Student: What is the target, and where does the binder sit?

Tutor: It is a DUF1934 domain-containing protein from an Oscillospiraceae bacterium. The site spans strands and adjoining loops, mixing hydrophobic and polar residues. Every structure and outcome here comes from computation, not measurement.

Student: The target reads: MSKKEAVISIKGTQFVDEQSDATELSVVGTLKKTDKGFVIEYDDYESVTGGKTVIALGDGALLMTRYGDITTEMYFKEGERSNSEYSTPYGNMTVGIYTVQLAYAEGENAVTVLLEYNIDFNSGFAARNILEISVNIKN

The starting binder, a nanobody, reads: DVQLQASGGGSVQAGGSLRLSCVASQNILIFYQMGWYRQVPGSQRERVALINPFFISYAGSVEGRFTISRDNAKNSIYLQMNNLKPEDSAVYYCRADNEGGYWGQGTQVTVSS

Predicted starting complex, target first:
């Protein structure tokens, strides 16, 4: 159950209004197998979070925690809506997430994740997101 | 009441770099999302980059070449544009989202081949 060094490749596609946007990231991080799934960890100081990301998979759910200027937690379970409130220095932000699809698979030295979700803010912003994660254990 | 001032545009040869800046008159933490847009005359504004507390995204045409960043202490967002191409020539605008969109004045970027 020890952490293993891995190359983590993430492709994000976001659909806002009539336009799609894309983000790609490739970093070295870790993969740890747990009793019920996996934990993926990496640092990305060029992202909006500017820090550590932890992705916990198990029991058909994904919890993404990002440690940056504020800590964000996003919970994903296919077919479910979750709501969270985040305090900022200037007020609260309510974030809604509806998980359209969550699928993941384990290979010999790899994990793949497909996550599709809708996110909305209490200000009315809304987007559909597709996140494709590939984790490959180094050597 | 919110003013956004974009700057840093100019003329550059293909392959060159520019860094755009957008300074807000208010503390930008009240905006959950900020972004860069560009417009060529006769076309609609195109979203180039977005930044919010949960993600950053880029238009496919600039991904890997442009980097958006946010400096809350300076009330600013930036767009680092590397490996510029003639098709990147446009007026660039910054936008801040709250319960409505606020647009900055544009800054012209011209990339010559």
């Amino acid at each position: 159950m020890s952490k293993k060094e891995a190359v983590i490749s993430i492709k994000g596609t976001q659909f806002v209004d009539e336009q799609s946007d894309a983000t790609e990231l490739s970093v070295v991080g870790t993969l740890k197998k747990t009793d019920k799934g996996f934990v993926i960890e990496y640092d990305d100081y060029e992202s909006v979070t500017g820090g550590k990301t932890v992705i916990a998979l198990g029991d058909g759910a994904l919890l993404m925690t990002r440690y940056g200027d504020i800590t964000t937690e996003m919970y994903f379970k296919e077919g479910e809506r979750s709501n969270s409130e985040y305090s900022t220095p200037y007020g609260n932000m309510t974030v809604g997430i509806y998980t359209v699809q969550l699928a993941y698979a384990e290979g010999e030295n790899a994990v793949t994740v497909l996550l599709e979700y809708n996110i909305d803010f209490n200000s009315g912003f809304a987007a559909r997101n597709i996140l494709e994660i590939s984790v490959n254990i180094k050597n | 009441d919110v003013q956004l001032q974009a700057s840093g545009g100019g003329s550059v040869q293909a392959g060159g770099s520019l860094r755009l800046s957008c300074v807000a008159s208010q503390n930008i933490l009240i905006f959950y999302q900020m972004g860069w847009y560009r417009q060529v005359p006769g076309s609609q504004r195109e979203r180039v980059a977005l930044i919010n507390p949960f993600f950053i995204s880029y238009a496919g045409s600039v991904e890997g070449r442009f980097t958006i960043s946010r400096d809350n202490a300076k009330n600013s967002i930036y767009l680092q544009m590397n490996n510029l191409k003639p098709e990147d020539s446009a007026v660039y605008y910054c936008r801040a989202d709250n319960e409505g969109g606020y647009w900055g004045q544009g800054t012209q970027v011209t990339v010559s081949s």

How do we compare mutants?

Tutor: Each alters the binder and is judged against the template, the best design so far. Numbering is sequential along each chain, without an antibody scheme.

Student: Suppose we change aspartate 97 to glutamate. Which way does binding move?

Tutor: Probably nowhere; the prediction stays flat. This CDR3 aspartate has no lasting target contact, and glutamate lies near the target's similarly charged Asp17. Binder Ile30 also leaves target Tyr90. The template stays.

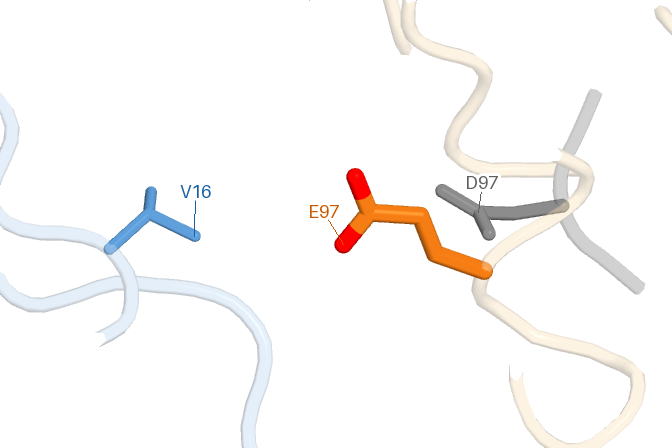
Aspartate 97 to glutamate near target Val16, with the old side chain gray, the new orange and the target blue. These views use one predicted model apiece and draw its polar contacts as dashes; only those that persist from model to model count as bonds in the text.

Student: Can I order asparagine 27 to methionine, tyrosine 32 to serine and asparagine 52 to valine without losing binding?

Tutor: No, predicted binding drops, and no reliable pose emerges. In the template's CDR1, Tyr32 lies against target Met93, Phe121 and Phe125 and hydrogen-bonds to Ser123. Losing that ring may matter, though the other changes could contribute.

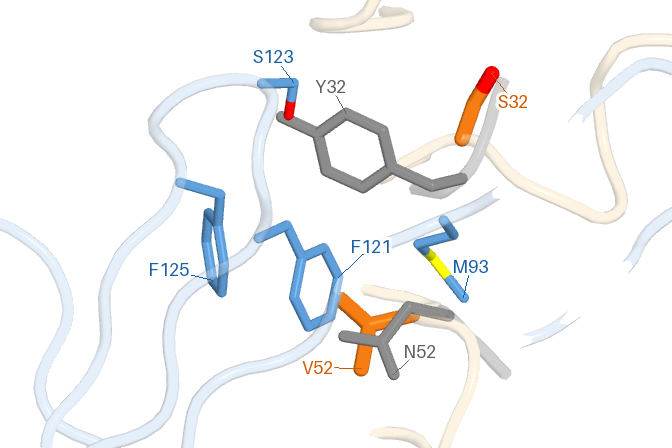
Tyrosine 32 to serine and asparagine 52 to valine, overlaid on the template's pose beside target Met93, Phe121, Ser123 and Phe125.

Student: Is combining asparagine 27 to histidine, isoleucine 56 to aspartate and aspartate 97 to glutamate neutral?

Tutor: No, it is predicted to be highly beneficial, and becomes the template. In CDR2, Ile56 rests against target Ser47 and Val48, whereas aspartate hydrogen-bonds to Ser47 and Thr49, whose hydroxyls suit a carboxylate. Binder position 27 still meets target Tyr90, and the glutamate alone is neutral, so Asp56 is a plausible but unproven cause.

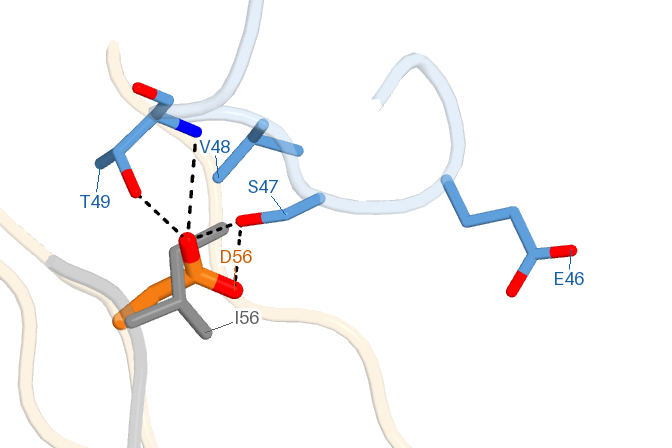
Isoleucine 56 to aspartate beside target Ser47, Val48 and Thr49.

Student: Is the mutant with phenylalanine 54 to aspartate, aspartate 56 to glutamine and alanine 59 to lysine a stronger binder?

Tutor: No, it is modelled as far weaker, with no dependable placement. All three are in CDR2, where Phe54 nestles among target Met74, Tyr86, Val95, Ile119 and Phe121. A charge probably suits that greasy pocket poorly, and the binder's Asp56 hydrogen bonds may go too.

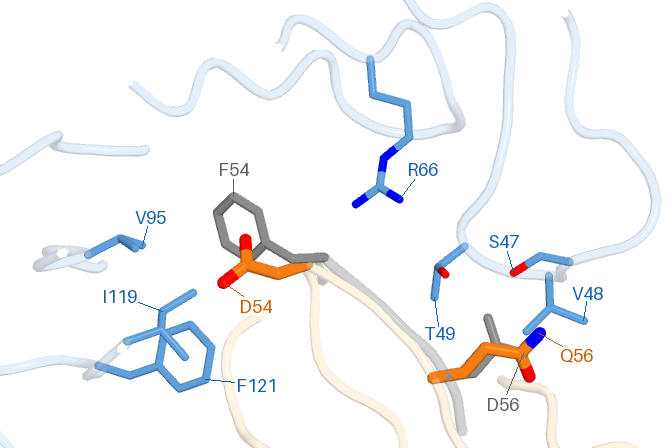
Phenylalanine 54 to aspartate and aspartate 56 to glutamine, overlaid on the template's pose near target Ser47, Thr49, Val95 and Phe121.

Student: Would phenylalanine 31 to tyrosine, tyrosine 32 to arginine and alanine 59 to aspartate leave binding unaffected?

Tutor: No, computed binding falls sharply, and the pose is uncertain. The template's Phe31 touches target Ile70, Thr88 and Met93, and its Tyr32 hydrogen-bonds to target Asn122. Both interactions may suffer, while the new aspartate could repel target Asp21.

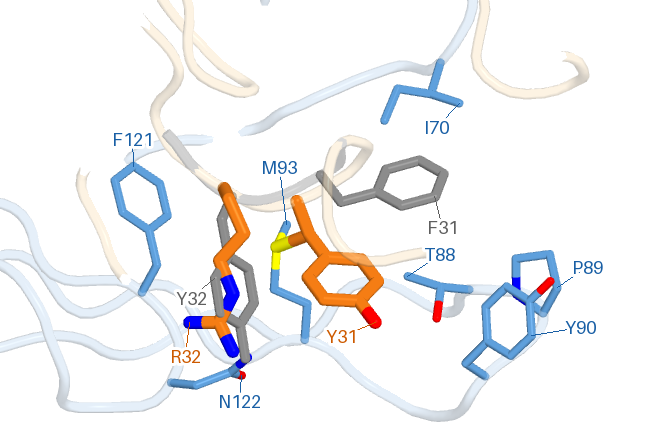
Phenylalanine 31 to tyrosine and tyrosine 32 to arginine, with target Ile70, Thr88, Met93 and Asn122.

Student: Are histidine 27 to asparagine, aspartate 56 to threonine and serine 57 to asparagine deleterious together?

Tutor: Yes, severely so in the prediction, which finds no convincing pose. Position 27 merely reverts. The other changes may disturb CDR2's hydrogen bonds, from Asp56 to target Ser47 and Thr49 and from Ser57 to target Gln14.

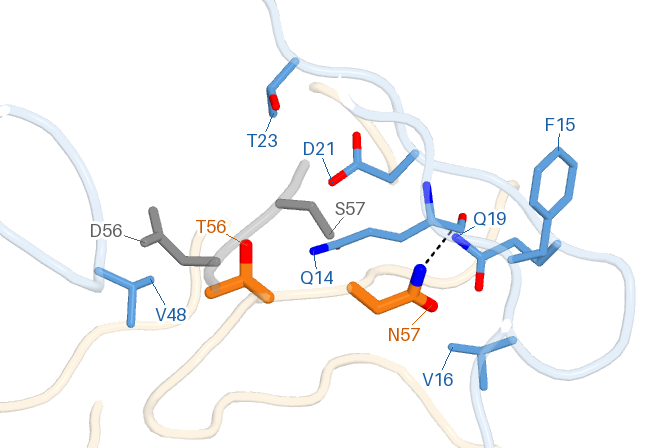
Aspartate 56 to threonine and serine 57 to asparagine, with target Gln14, Asp21, Thr23 and Val48.

Student: If the template acquires glutamine 33 to proline, serine 57 to threonine and asparagine 98 to tyrosine, where does binding go?

Tutor: Steeply upward, by prediction, making this the template. In CDR1, Pro33 trades a hydrogen bond to target Ala126's backbone for packing against Phe121 and Phe125, suitable partners for its nonpolar ring. Binder Thr57 keeps the bond to target Gln14 and also touches Asp21 and Ala22. In CDR3, Tyr98 reaches target Ser123, where asparagine has no stable contact. No single change can claim the gain.

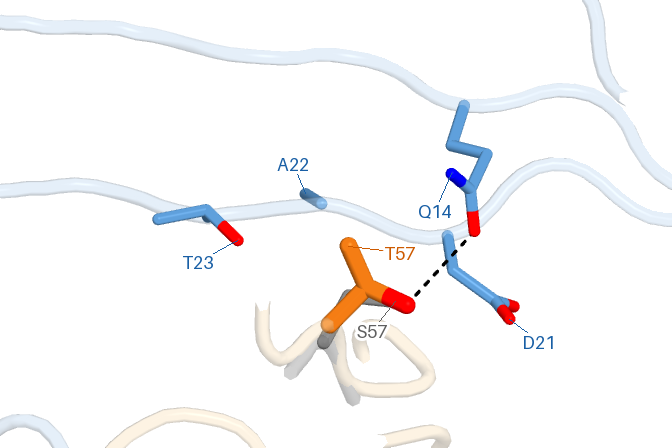
Serine 57 to threonine beside target Gln14, Asp21, Ala22 and Thr23.

Student: Can I order threonine 57 to proline without worrying about binding?

Tutor: No, expect a large drop. Proline contacts target Ile10 and Leu25 instead, and has no hydroxyl for Gln14. Binder Phe54 also loses its backbone hydrogen bond to target Arg66, suggesting that proline's rigidity distorts CDR2.

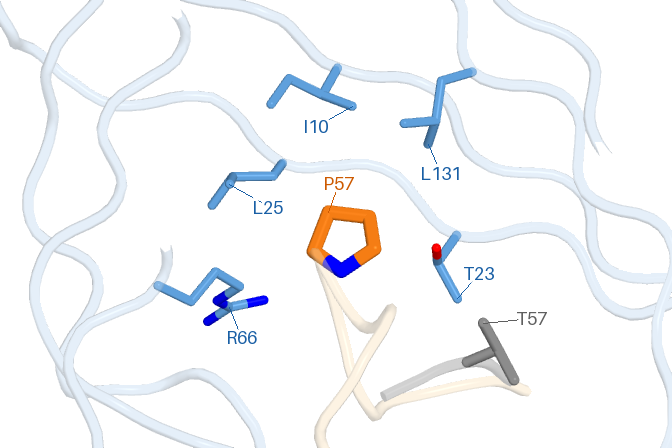
Threonine 57 to proline near target Ile10, Leu25 and Arg66, with the old binder overlaid on the new pose.

Student: Is the mutant with tyrosine 32 to arginine, leucine 50 to valine and aspartate 56 to proline neutral?

Tutor: No, it is computed to be very detrimental. Arginine keeps contact with target Met93 but loses tyrosine's hydrogen bonds to Asn92 and Asn122. In CDR2, the shorter valine gives up target Phe125, and proline loses the bond to target Ser47. Any of these losses could contribute.

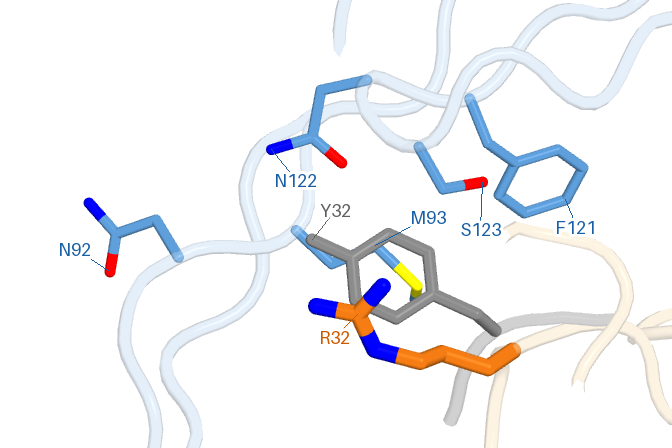
Tyrosine 32 to arginine among target Asn92, Met93, Phe121, Asn122 and Ser123.

Student: Does tyrosine 32 to leucine alone make a stronger binder?

Tutor: No, a weaker one is predicted. Leucine only grazes target Ser123, giving up the packing against Met93 and Phe121 and the bonds to Asn92 and Asn122. Hydrophobicity alone seems insufficient here; tyrosine offers a broad ring and a polar tip.

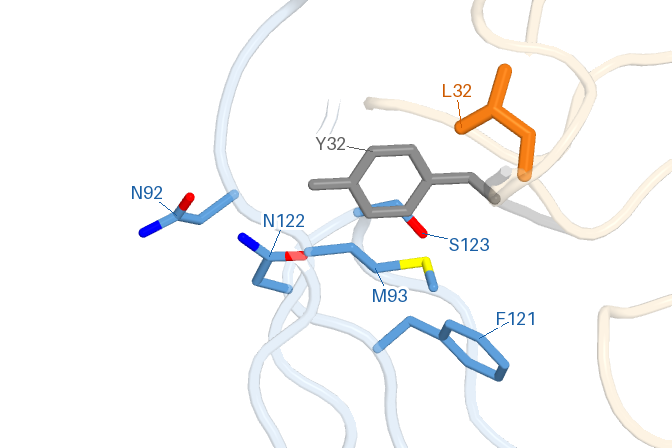
Tyrosine 32 to leucine among target Asn92, Met93, Phe121, Asn122 and Ser123.

Student: Is binding unaffected by histidine 27 to isoleucine, phenylalanine 31 to tyrosine and glutamate 99 to asparagine?

Tutor: No, modelled binding drops. Binder position 27 still touches target Tyr90, and position 99 keeps its backbone bond to target Ser123. The new tyrosine exchanges target Ile70 and Tyr90 for Pro89 and Met93, while binder Asp56 loses target Ser47 and binder Tyr98 loses target Ser123. These contacts single out no cause.

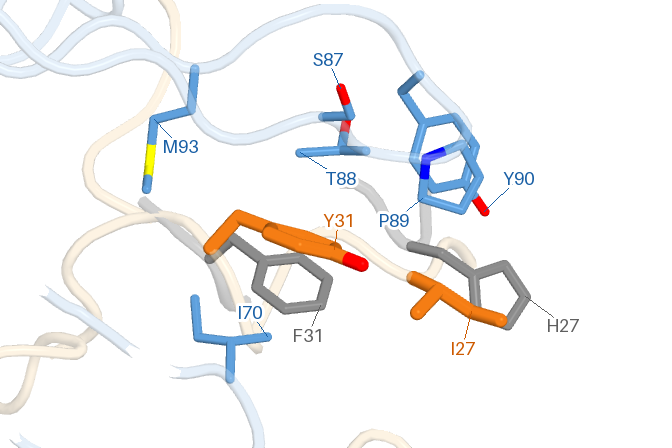
Phenylalanine 31 to tyrosine and histidine 27 to isoleucine, with target Ile70, Thr88, Pro89, Tyr90 and Met93.

Student: Is combining tyrosine 32 to arginine, alanine 59 to threonine and glycine 100 to valine deleterious?

Tutor: Yes, predicted binding is far poorer, with no trustworthy pose. The template's Ala59 only brushes the target, and Gly100 in CDR3 makes no persistent contact. Losing binder Tyr32 is the natural suspect, though replacing a flexible glycine could also strain its loop.

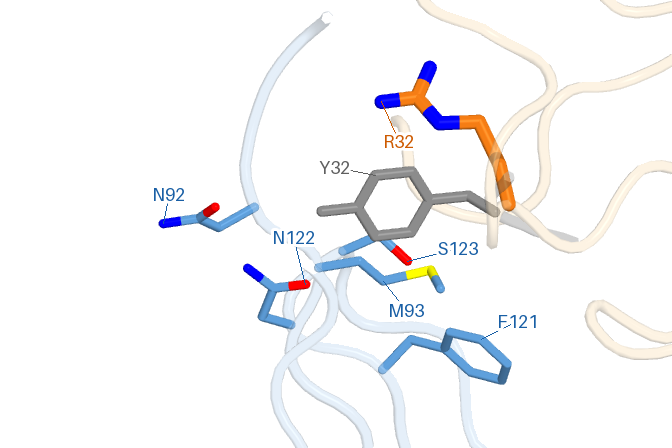
Tyrosine 32 to arginine, overlaid on the template's pose beside target Asn92, Met93, Phe121 and Asn122.

Student: Which way would asparagine 52 to serine move binding?

Tutor: Upward, the prediction says, and this becomes the template. The CDR2 asparagine leans on target Phe121, whereas serine hardly reaches it. Binder Phe55 now settles against target Phe121 and Phe125, so the smaller residue may make room for aromatic packing.

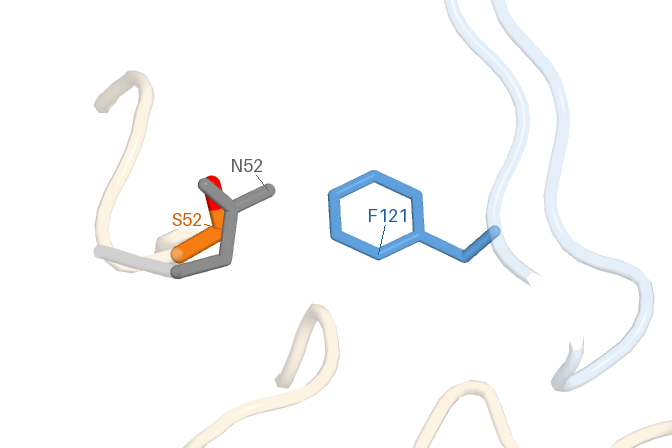
Asparagine 52 to serine beside target Phe121.

Student: Can I order phenylalanine 54 to arginine and keep binding?

Tutor: No, expected binding plunges, and no credible pose remains. This change alone removes the ring from the pocket lined by target Met74, Tyr86, Met93, Val95, Ile119 and Phe121. As with aspartate, burying a charge there is probably costly.

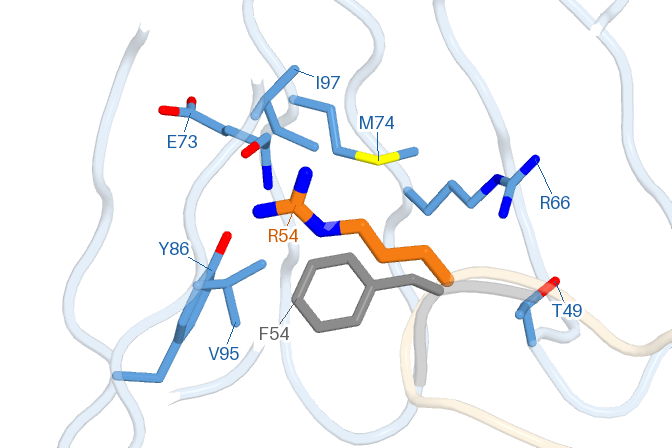
Phenylalanine 54 to arginine, overlaid on the template's pose near target Arg66, Met74, Tyr86 and Val95.

Student: Are proline 33 to methionine, threonine 57 to asparagine and glutamate 99 to asparagine neutral together?

Tutor: No, they are predicted to be strongly detrimental. Methionine still meets target Phe121 and Phe125, but the binder shifts. Its Asn57 bonds through the backbone to target Thr23, with the Gln14 bond gone, and its Asn99 loses the backbone bond to target Ser123. The individual effects cannot be separated.

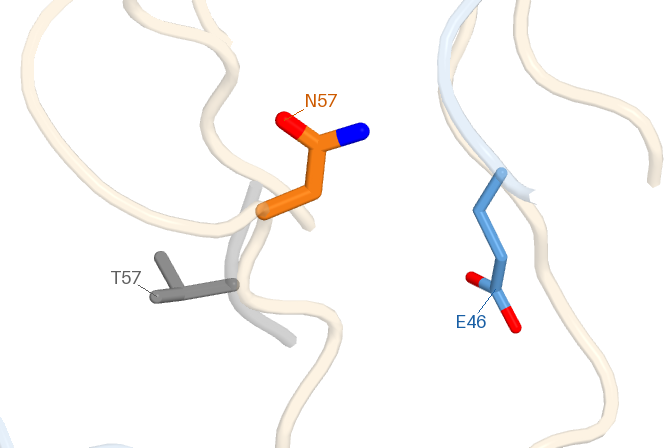
Threonine 57 to asparagine with target Glu46, the old binder overlaid on the new pose.

Student: Which design is best overall?

Tutor: The template carrying Ser52, predicted to bind far better than the start. It also retains His27, Pro33, Asp56, Thr57, Glu97 and Tyr98.

Its sequence is: DVQLQASGGGSVQAGGSLRLSCVASQHILIFYPMGWYRQVPGSQRERVALISPFFDTYAGSVEGRFTISRDNAKNSIYLQMNNLKPEDSAVYYCRAEYEGGYWGQGTQVTVSS

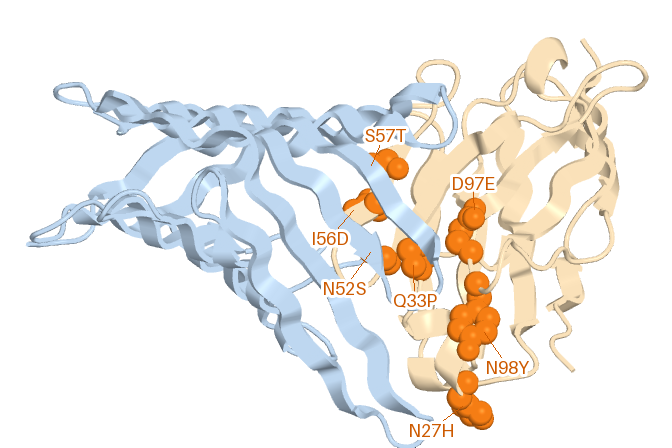
The final complex, with the target pale blue, the binder pale orange and side chains differing from the start as orange spheres.

Student: What does this target want from a binder?

Tutor: The predictions favor Phe54 in the target's hydrophobic pocket and Tyr32 for combined packing and hydrogen bonding. They favor covering target Phe121 and Phe125 with nonpolar binder residues, here Pro33 and Phe55, apparently helped by a small serine at 52. A hydroxyl at binder position 57 suits target Gln14. Binder Phe31 and Asp56 look worth keeping, though neither is changed alone, and Asp56 ends with only a backbone bond to target Thr23. The predictions argue against charge at 54, leucine at 32 and proline at 57, and, less directly, against arginine or serine at 32 and asparagine at 57.